# Fitting a nanobody to a DUF6922 surface

A surface rich in carboxylates poses a chemical problem: burying a charge strips away its water, and a binder has to repay that cost. The site considered here, on a DUF6922 domain-containing protein from Bacteroidota, mixes acidic side chains with aromatic rings and an arginine, spread over helices and a short loop. All structures and binding effects below were computed rather than measured, and they may be mistaken.

Target sequence: MFWDQRYDDIDWTNGYRSIIARVIERGNQEDWEEMLHFYGRPKVVNALKNEIKYLPDYAIEDVCSYFNLRKEQLLCYNRKQLRKGHWI

Starting nanobody: QVQLQESGGGLVQAGGSLRLSCAASGSGSNFFAEGWYRQAPGKEREFVAAIYFTGRINYADSVKGRFTISRDNAKNTVYLQMNSLKPEDTAVYYCAVSLDFTFSSLYWGQGTQVTVSS

Structure prediction before any mutation:
Amino acid sequence: MFWDQRYDDIDWTNGYRSIIARVIERGNQEDWEEMLHFYGRPKVVNALKNEIKYLPDYAIEDVCSYFNLRKEQLLCYNRKQLRKGHWI
Amino acid sequence: QVQLQESGGGLVQAGGSLRLSCAASGSGSNFFAEGWYRQAPGKEREFVAAIYFTGRINYADSVKGRFTISRDNAKNTVYLQMNSLKPEDTAVYYCAVSLDFTFSSLYWGQGTQVTVSS
Repeated sequence: MFWDQRYDDIDWTNGYRSIIARVIERGNQEDWEEMLHFYGRPKVVNALKNEIKYLPDYAIEDVCSYFNLRKEQLLCYNRKQLRKGHWI
Repeated sequence: QVQLQESGGGLVQAGGSLRLSCAASGSGSNFFAEGWYRQAPGKEREFVAAIYFTGRINYADSVKGRFTISRDNAKNTVYLQMNSLKPEDTAVYYCAVSLDFTFSSLYWGQGTQVTVSS
């Protein structure tokens, strides 16, 4: 359940980016559907593209498969590529 | 309680094809991930392929390009299409599901034998 104890310590009003990232990293299908219902698909997709700075590699793959996006469209992916080349 | 039933195993010549099926029943049919493992005699059980509720798919390197995993949501069934079979693919194939991202609730089928003759 989206509102169960797994999410009790989250600020639902001010922390939507963190909530979206946590649902994507840890949520089952019902959690993803509730997130989309609560925030709306456009806000979630925009956050993934432009606002969420980090996701693990598996979560990037999940996002791309679920939303039919390319990983180069995601802020978190582009940030990882810059960090890999930074030290040179 | 989740119950898994594999089918489609058998004896096939090298270079041939088989399609395995895994039908799921019981409560909690919304799986996080579904997949296949295999175990040859005297070896450890090894990962073959998985499909996640998001549509993400992973394959073991040894089967990539030859095996294809797919899901029929209407039938609550996962398939493993095995092409270009080799004697090294001989094993008992197990269907497995996870209910969540931790893989702490992993359920197994009884297994189906696949034998590839030269």

Residues are numbered sequentially along each chain, not by an antibody scheme. Each round mutated the best design so far, called the reference. The starting nanobody was the first reference, and it could not be placed reliably on the target.

## The three CDR loops

In round 1, the binder mutations Phe32 to Gln in CDR1, Arg56 to Phe in CDR2 and Phe101 to Leu in CDR3 were together a predicted loss for binding. They removed two rings and replaced a positive charge with a ring. Neither design had a dependable placement, so contacts could not explain the difference.

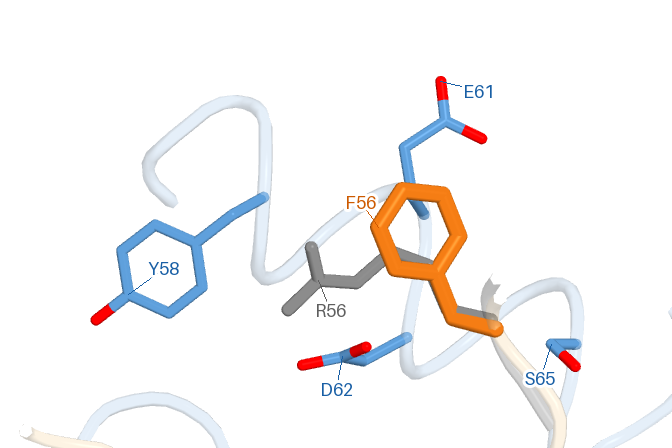
Binder Arg56 to Phe near target Tyr58, Glu61, Asp62 and Ser65, with the old side chain gray, the new one orange and target residues blue. Dashes in these pictures mark polar contacts in a single prediction; the description keeps to bonds found in a majority of the models.

Round 2 changed Asn30 to Gln in CDR1 and Phe53 to Tyr in CDR2, and predicted affinity went down. These conservative mutations added only a methylene and a hydroxyl, and the binding mode remained unresolved.

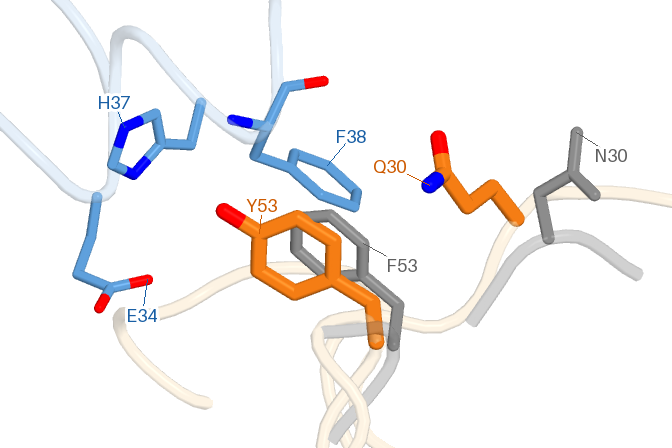
Phe53 to Tyr and Asn30 to Gln with target Glu34, His37 and Phe38, the old binder laid onto the new pose.

When round 3 introduced Phe53 to Leu, Thr54 to Leu and Arg56 to His, modelled binding declined. CDR2 had lost a phenyl ring, a hydroxyl and its arginine at once, and with no trustworthy complex, none could be singled out.

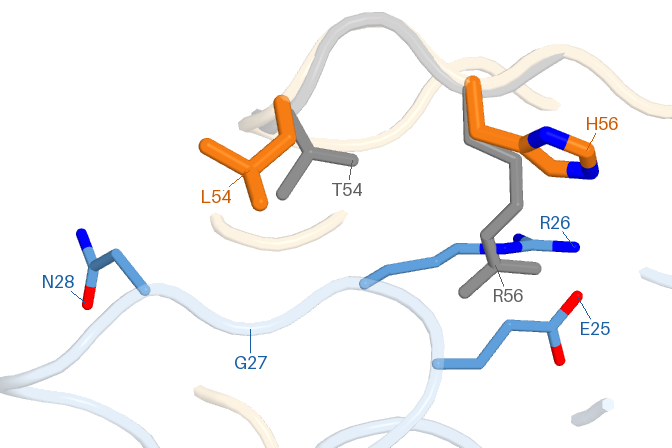
Thr54 to Leu and Arg56 to His with target Glu25, Arg26, Gly27 and Asn28, the old binder laid onto the new pose.

The Thr54 to Asp variant of round 4 was predicted to be a weaker binder than the reference. An extra carboxylate may be unwelcome at an acidic site, although no reliable structure was available to support that idea.

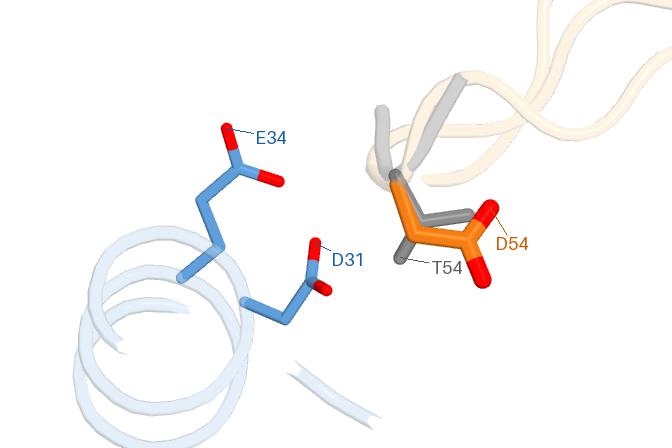
Thr54 to Asp with target Asp31 and Glu34, the old binder laid onto the new pose.

In round 5, Tyr52 to Asn, Phe53 to Thr and Arg56 to Lys in CDR2, with Phe101 to Met in CDR3, were a computed loss for binding. Three aromatic rings were gone, but the placement stayed uncertain and so did the cause. The starting design remained the reference.

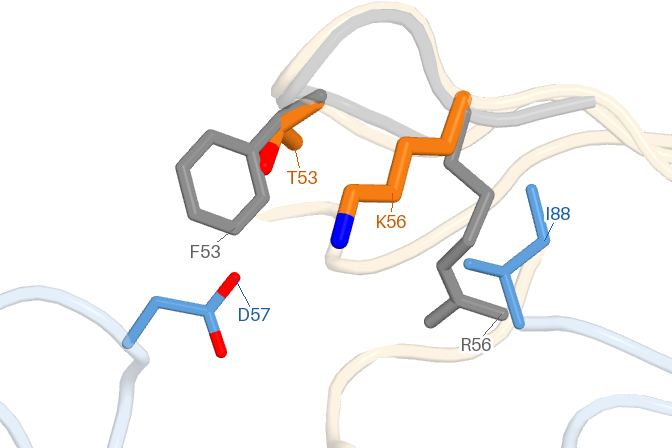
Arg56 to Lys and Phe53 to Thr with target Asp57 and Ile88, the old binder laid onto the new pose.

## Binder positions 32 and 56 and the surrounding loops

Round 6 combined Phe32 to Tyr with Arg56 to His, and predicted affinity went up. A well-defined complex now appeared. Binder Tyr32 lightly brushed target Gly27, Asn28, Tyr58 and Asp62, while binder His56 rested against target Glu61. A phenol and an imidazole both offer a flat face with a polar edge, which may suit a partly charged surface. Neither mutation was tested alone, and His56 had also been in the unsuccessful round 3, so the credit belonged to the pair. This variant became the reference.

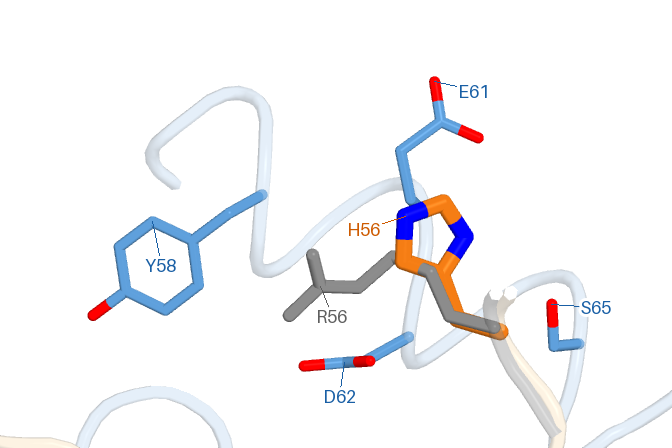
Arg56 to His with target Tyr58, Glu61, Asp62 and Ser65.

When round 7 introduced Tyr32 to His and His56 to Phe, predicted binding declined sharply. The defined complex vanished, taking with it the light contacts of binder Tyr32 and the contact of His56 with target Glu61. Phenylalanine has no polar group to offer a carboxylate, and histidine has less reach than tyrosine. Either could have mattered.

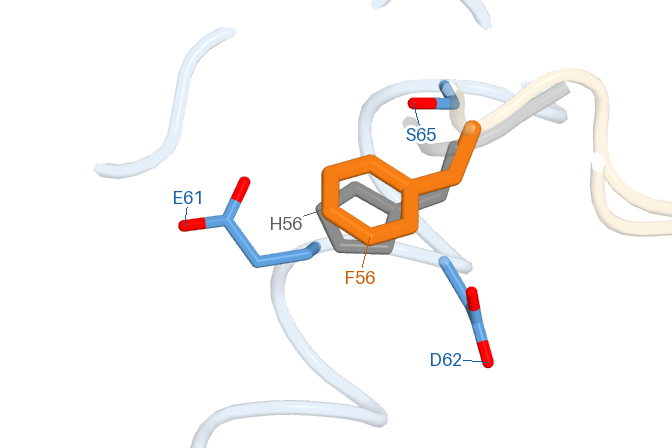
His56 to Phe with target Glu61, Asp62 and Ser65.

The variant of round 8, with Tyr32 to His and the CDR3 mutation Leu99 to Phe, was modelled as a far weaker binder than the reference. Binder Leu99 had grazed target Asn28, which Tyr32 also touched, and the variant could no longer be placed. His32 was common to this round and the previous one, which made it suspect, but crowding by the larger Phe99 was also possible.

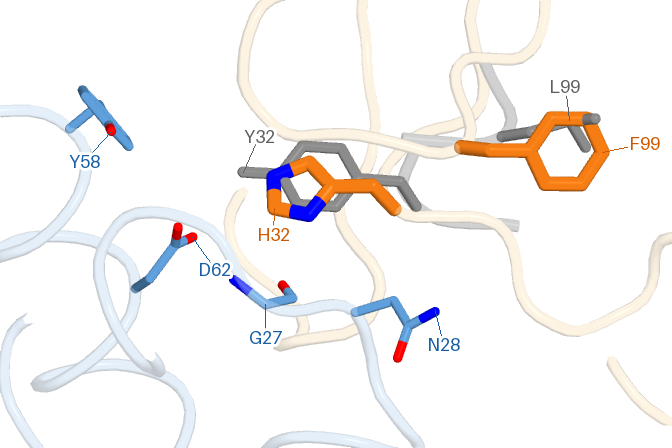
Tyr32 to His and Leu99 to Phe with target Gly27, Asn28, Tyr58 and Asp62.

## CDR2 and target Trp32, Asp62, Ser65 and Tyr66

In round 9, Gly55 to Ala was a predicted loss for binding. The binder's glycine had made only glancing contact with target Ser65, yet the alanine variant had no settled placement. A methyl group restricts the backbone, which may have mattered in this particular design, but so light a contact did not explain the result.

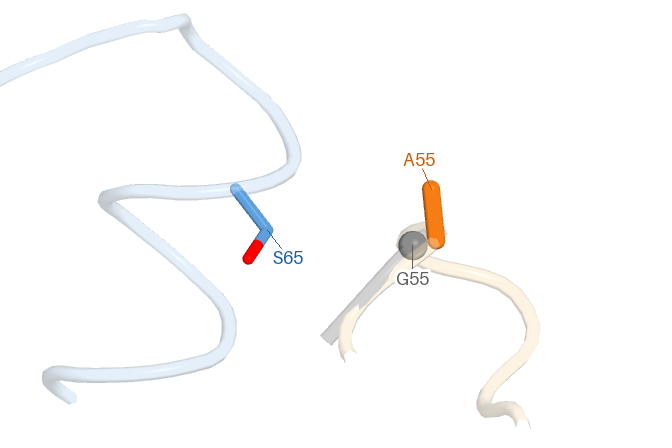
Gly55 to Ala with target Ser65.

Predicted affinity for the Tyr52 to Lys variant of round 10 went up. Binder Tyr52 had only skimmed target Asp62, whereas the lysine lay against it and formed a salt bridge. A flexible chain ending in a positive charge is a natural partner for a carboxylate, and this pairing probably supplied the gain. Because the mutation came alone, the improvement could be assigned to it. Lys52 joined the reference.

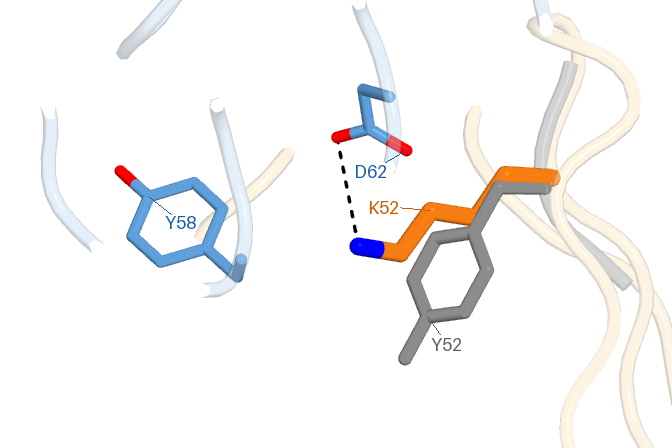
Tyr52 to Lys with target Tyr58 and Asp62.

When round 11 introduced Phe53 to His and Thr54 to Glu, computed binding fell steeply. In the reference, binder Phe53 lay against target Asn28, Gln29 and Trp32. Binder Thr54 nestled against target Trp32, Asp62 and Tyr66, with a hydrogen bond to Asp62 and a backbone-to-backbone hydrogen bond with Tyr66. The variant lost this whole arrangement. Histidine offers less nonpolar surface to a tryptophan, and glutamate would bring a like charge toward Asp62, so both were plausible causes.

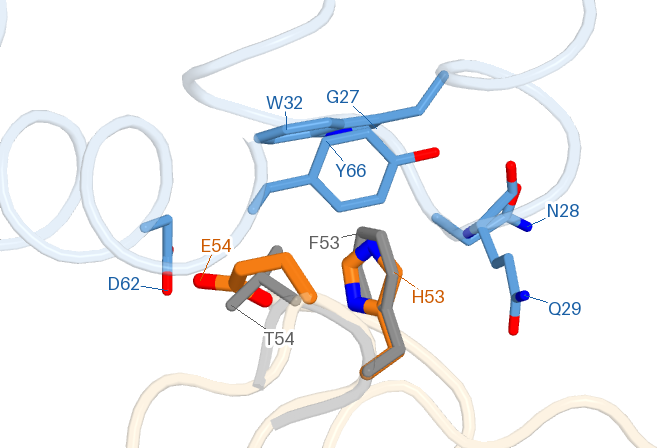
Thr54 to Glu and Phe53 to His with target Asn28, Gln29, Trp32, Asp62 and Tyr66, the variant laid onto the earlier pose.

The variant of round 12, carrying Tyr32 to Phe, Thr54 to Asn, Gly55 to Asn and Phe101 to Leu, was predicted to be a much weaker binder than the reference. It had no dependable binding mode. The mutations removed the binder Tyr32 hydroxyl, reshaped the closely fitted residue 54, added bulk near target Ser65 and took away the ring that had leaned on target Arg26. The damage could not be divided among them.

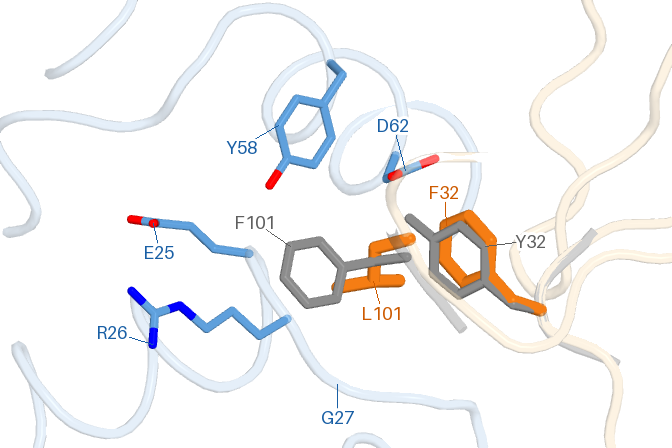
Phe101 to Leu and Tyr32 to Phe with target Glu25, Arg26, Gly27, Tyr58 and Asp62, the variant laid onto the earlier pose.

## CDR1, CDR3 and target Arg26

In round 13, Phe31 to Ile was roughly binding-neutral in the prediction. Neither side chain at this CDR1 position kept a lasting contact with the target, which fitted the lack of effect. The reference was unchanged.

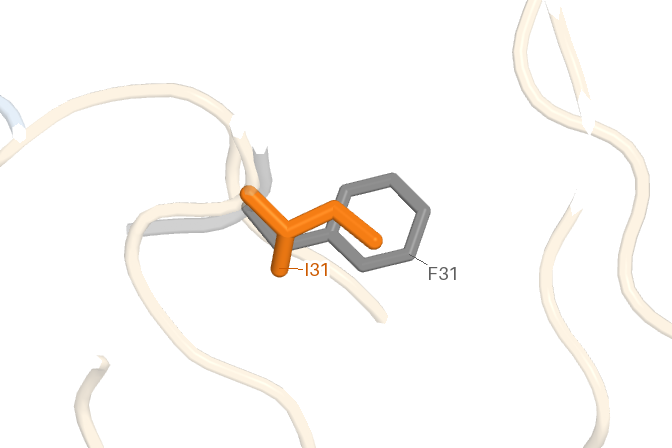
Phe31 to Ile, with no target residue close enough to be drawn.

Round 14 combined Phe31 to Ile and Glu34 to Val in CDR1 with Phe101 to Tyr and Leu106 to Pro in CDR3, and predicted affinity went up. Binder Tyr101 kept the phenylalanine's contact with target Arg26 and added a hydrogen bond to it. An aromatic face suits arginine's flat, charged side chain, and a hydroxyl adds a polar partner.

The other three positions made no persistent target contact before or after. Ile31 had been neutral alone, but Val34 removed a negative charge and Pro106 could have stiffened CDR3, so the gain could not be assigned to Tyr101. All four were carried forward.

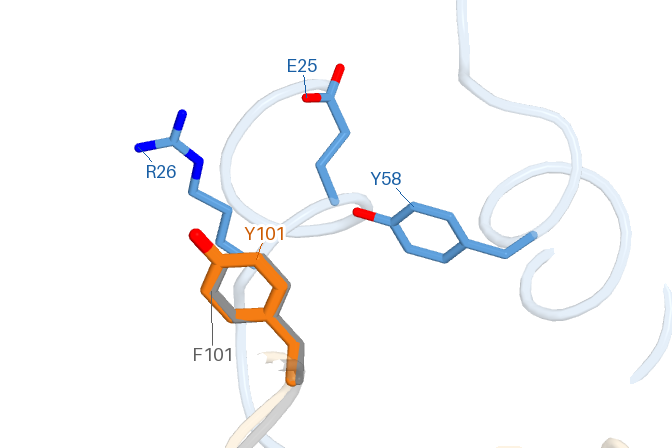
Phe101 to Tyr with target Glu25, Arg26 and Tyr58.

## CDR2 and the residues around the contact surface

When round 15 introduced the binder mutations Asn58 to Asp in CDR2 and Ser98 to Ala in CDR3, modelled binding declined. Neither position touched the target consistently in either design, so contacts gave no explanation. Longer-range repulsion from the new carboxylate or altered loop support were only possibilities.

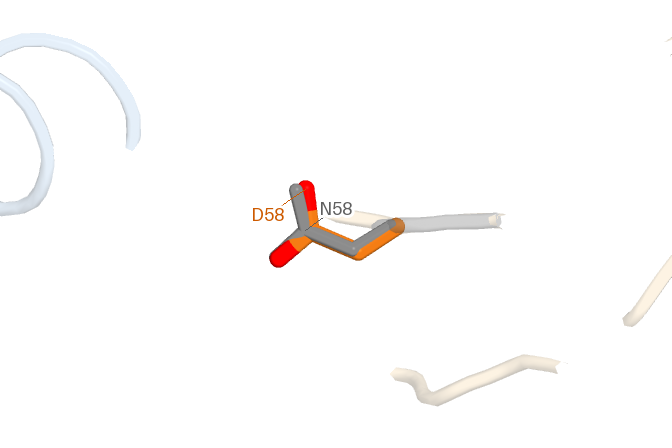
Binder Asn58 to Asp, with no target residue close enough to be drawn.

The Thr54 to Leu variant of round 16 was expected to be a far weaker binder than the reference. This single mutation abolished the defined complex, including the threonine's fit against target Trp32, Asp62 and Tyr66 and its hydrogen bonds. Leucine is larger and has no hydroxyl. Since Asp, Glu and Asn had also appeared here only in poorer variants, the position seemed to need threonine's particular combination of compact, branched shape and neutral hydroxyl.

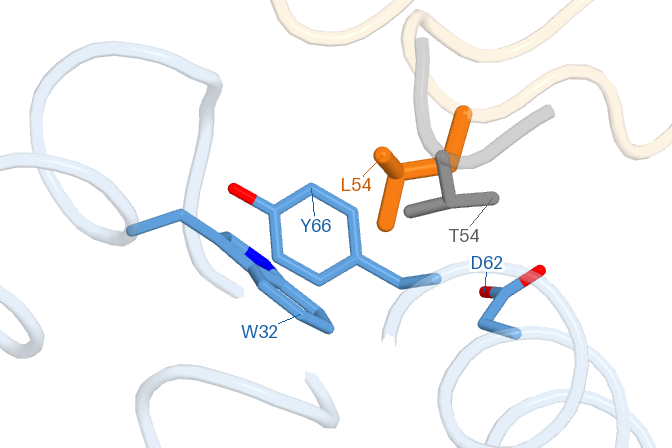
Thr54 to Leu with target Trp32, Asp62 and Tyr66.

In round 17, Gly55 to Ala together with the CDR3 mutations Phe103 to Leu and Ser105 to Tyr was a predicted gain for binding. Binder Ala55 just grazed target Ser65, as glycine had, and positions 103 and 105 stayed out of regular contact. The contacts therefore did not account for the improvement. Ala55 had been unfavorable alone in round 9, so either its new companions outweighed it or the intervening mutations made it tolerable. All three entered the reference.

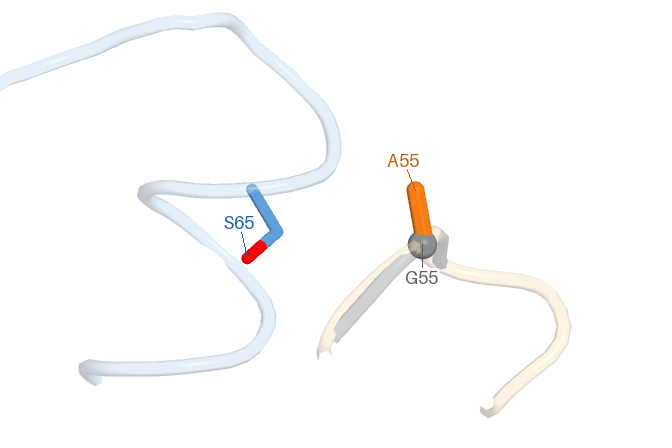
Gly55 to Ala with target Ser65.

Round 18 combined Thr54 to Asn, Ala55 to Asp and Tyr101 to Thr, and predicted affinity dropped a long way. The variant could not be positioned with any certainty. It gave up the threonine fitted against target Trp32, Asp62 and Tyr66, put a negative charge near target Ser65 on the acidic helix, and removed the ring against target Arg26. Any of these could have contributed.

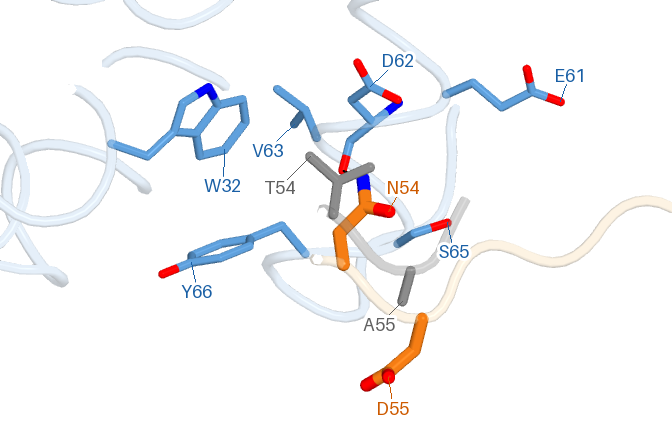
Thr54 to Asn and Ala55 to Asp with target Trp32, Glu61, Asp62, Ser65 and Tyr66.

## The interface as a whole

The best design was that of round 17, which was predicted to bind far better than the start and had a confidently modelled interface. It carried Ile31, Tyr32, Val34, Lys52, Ala55, His56, Tyr101, Leu103, Tyr105 and Pro106.

Final nanobody: QVQLQESGGGLVQAGGSLRLSCAASGSGSNIYAVGWYRQAPGKEREFVAAIKFTAHINYADSVKGRFTISRDNAKNTVYLQMNSLKPEDTAVYYCAVSLDYTLSYPYWGQGTQVTVSS

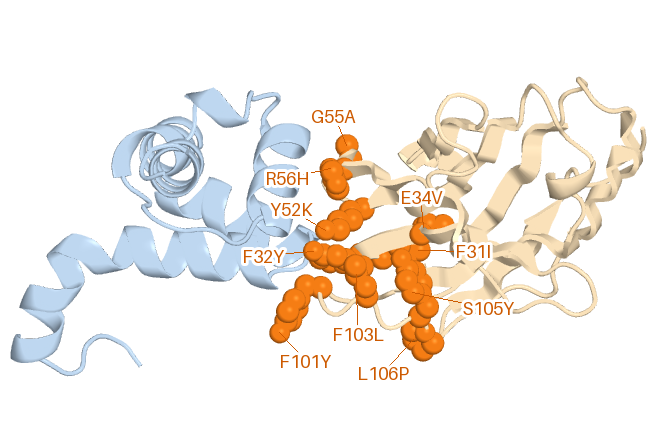
The final complex, with the target pale blue, the binder pale orange and side chains that differ from the start as orange spheres.

The predictions favored an interface carried mainly by CDR2. Binder Lys52 supplied a positive charge for target Asp62, and Phe53 laid a nonpolar ring against target Asn28, Gln29 and Trp32. Binder Thr54 fitted against target Trp32, Asp62 and Tyr66, hydrogen bonding to Asp62 and, through the backbone, to Tyr66. Binder His56 offered a polar ring that lay against target Glu61 and, in the final model, hydrogen bonded to Ser65. Lys52 and Thr54 had the firmest support, because single mutations tested them.

Outside CDR2, the models favored an aromatic ring at binder position 101 against target Arg26. Its hydrogen bond from round 14 did not persist, so the ring contact was the more dependable feature. Tyrosine at binder position 32 also seemed worth keeping, although it touched the target only lightly and was never changed alone.

Above all, the predictions argued against replacing Thr54. With less certainty, they disfavored new carboxylates in CDR2, anything larger than alanine at binder position 55, and the loss of the ring at 53 or 101.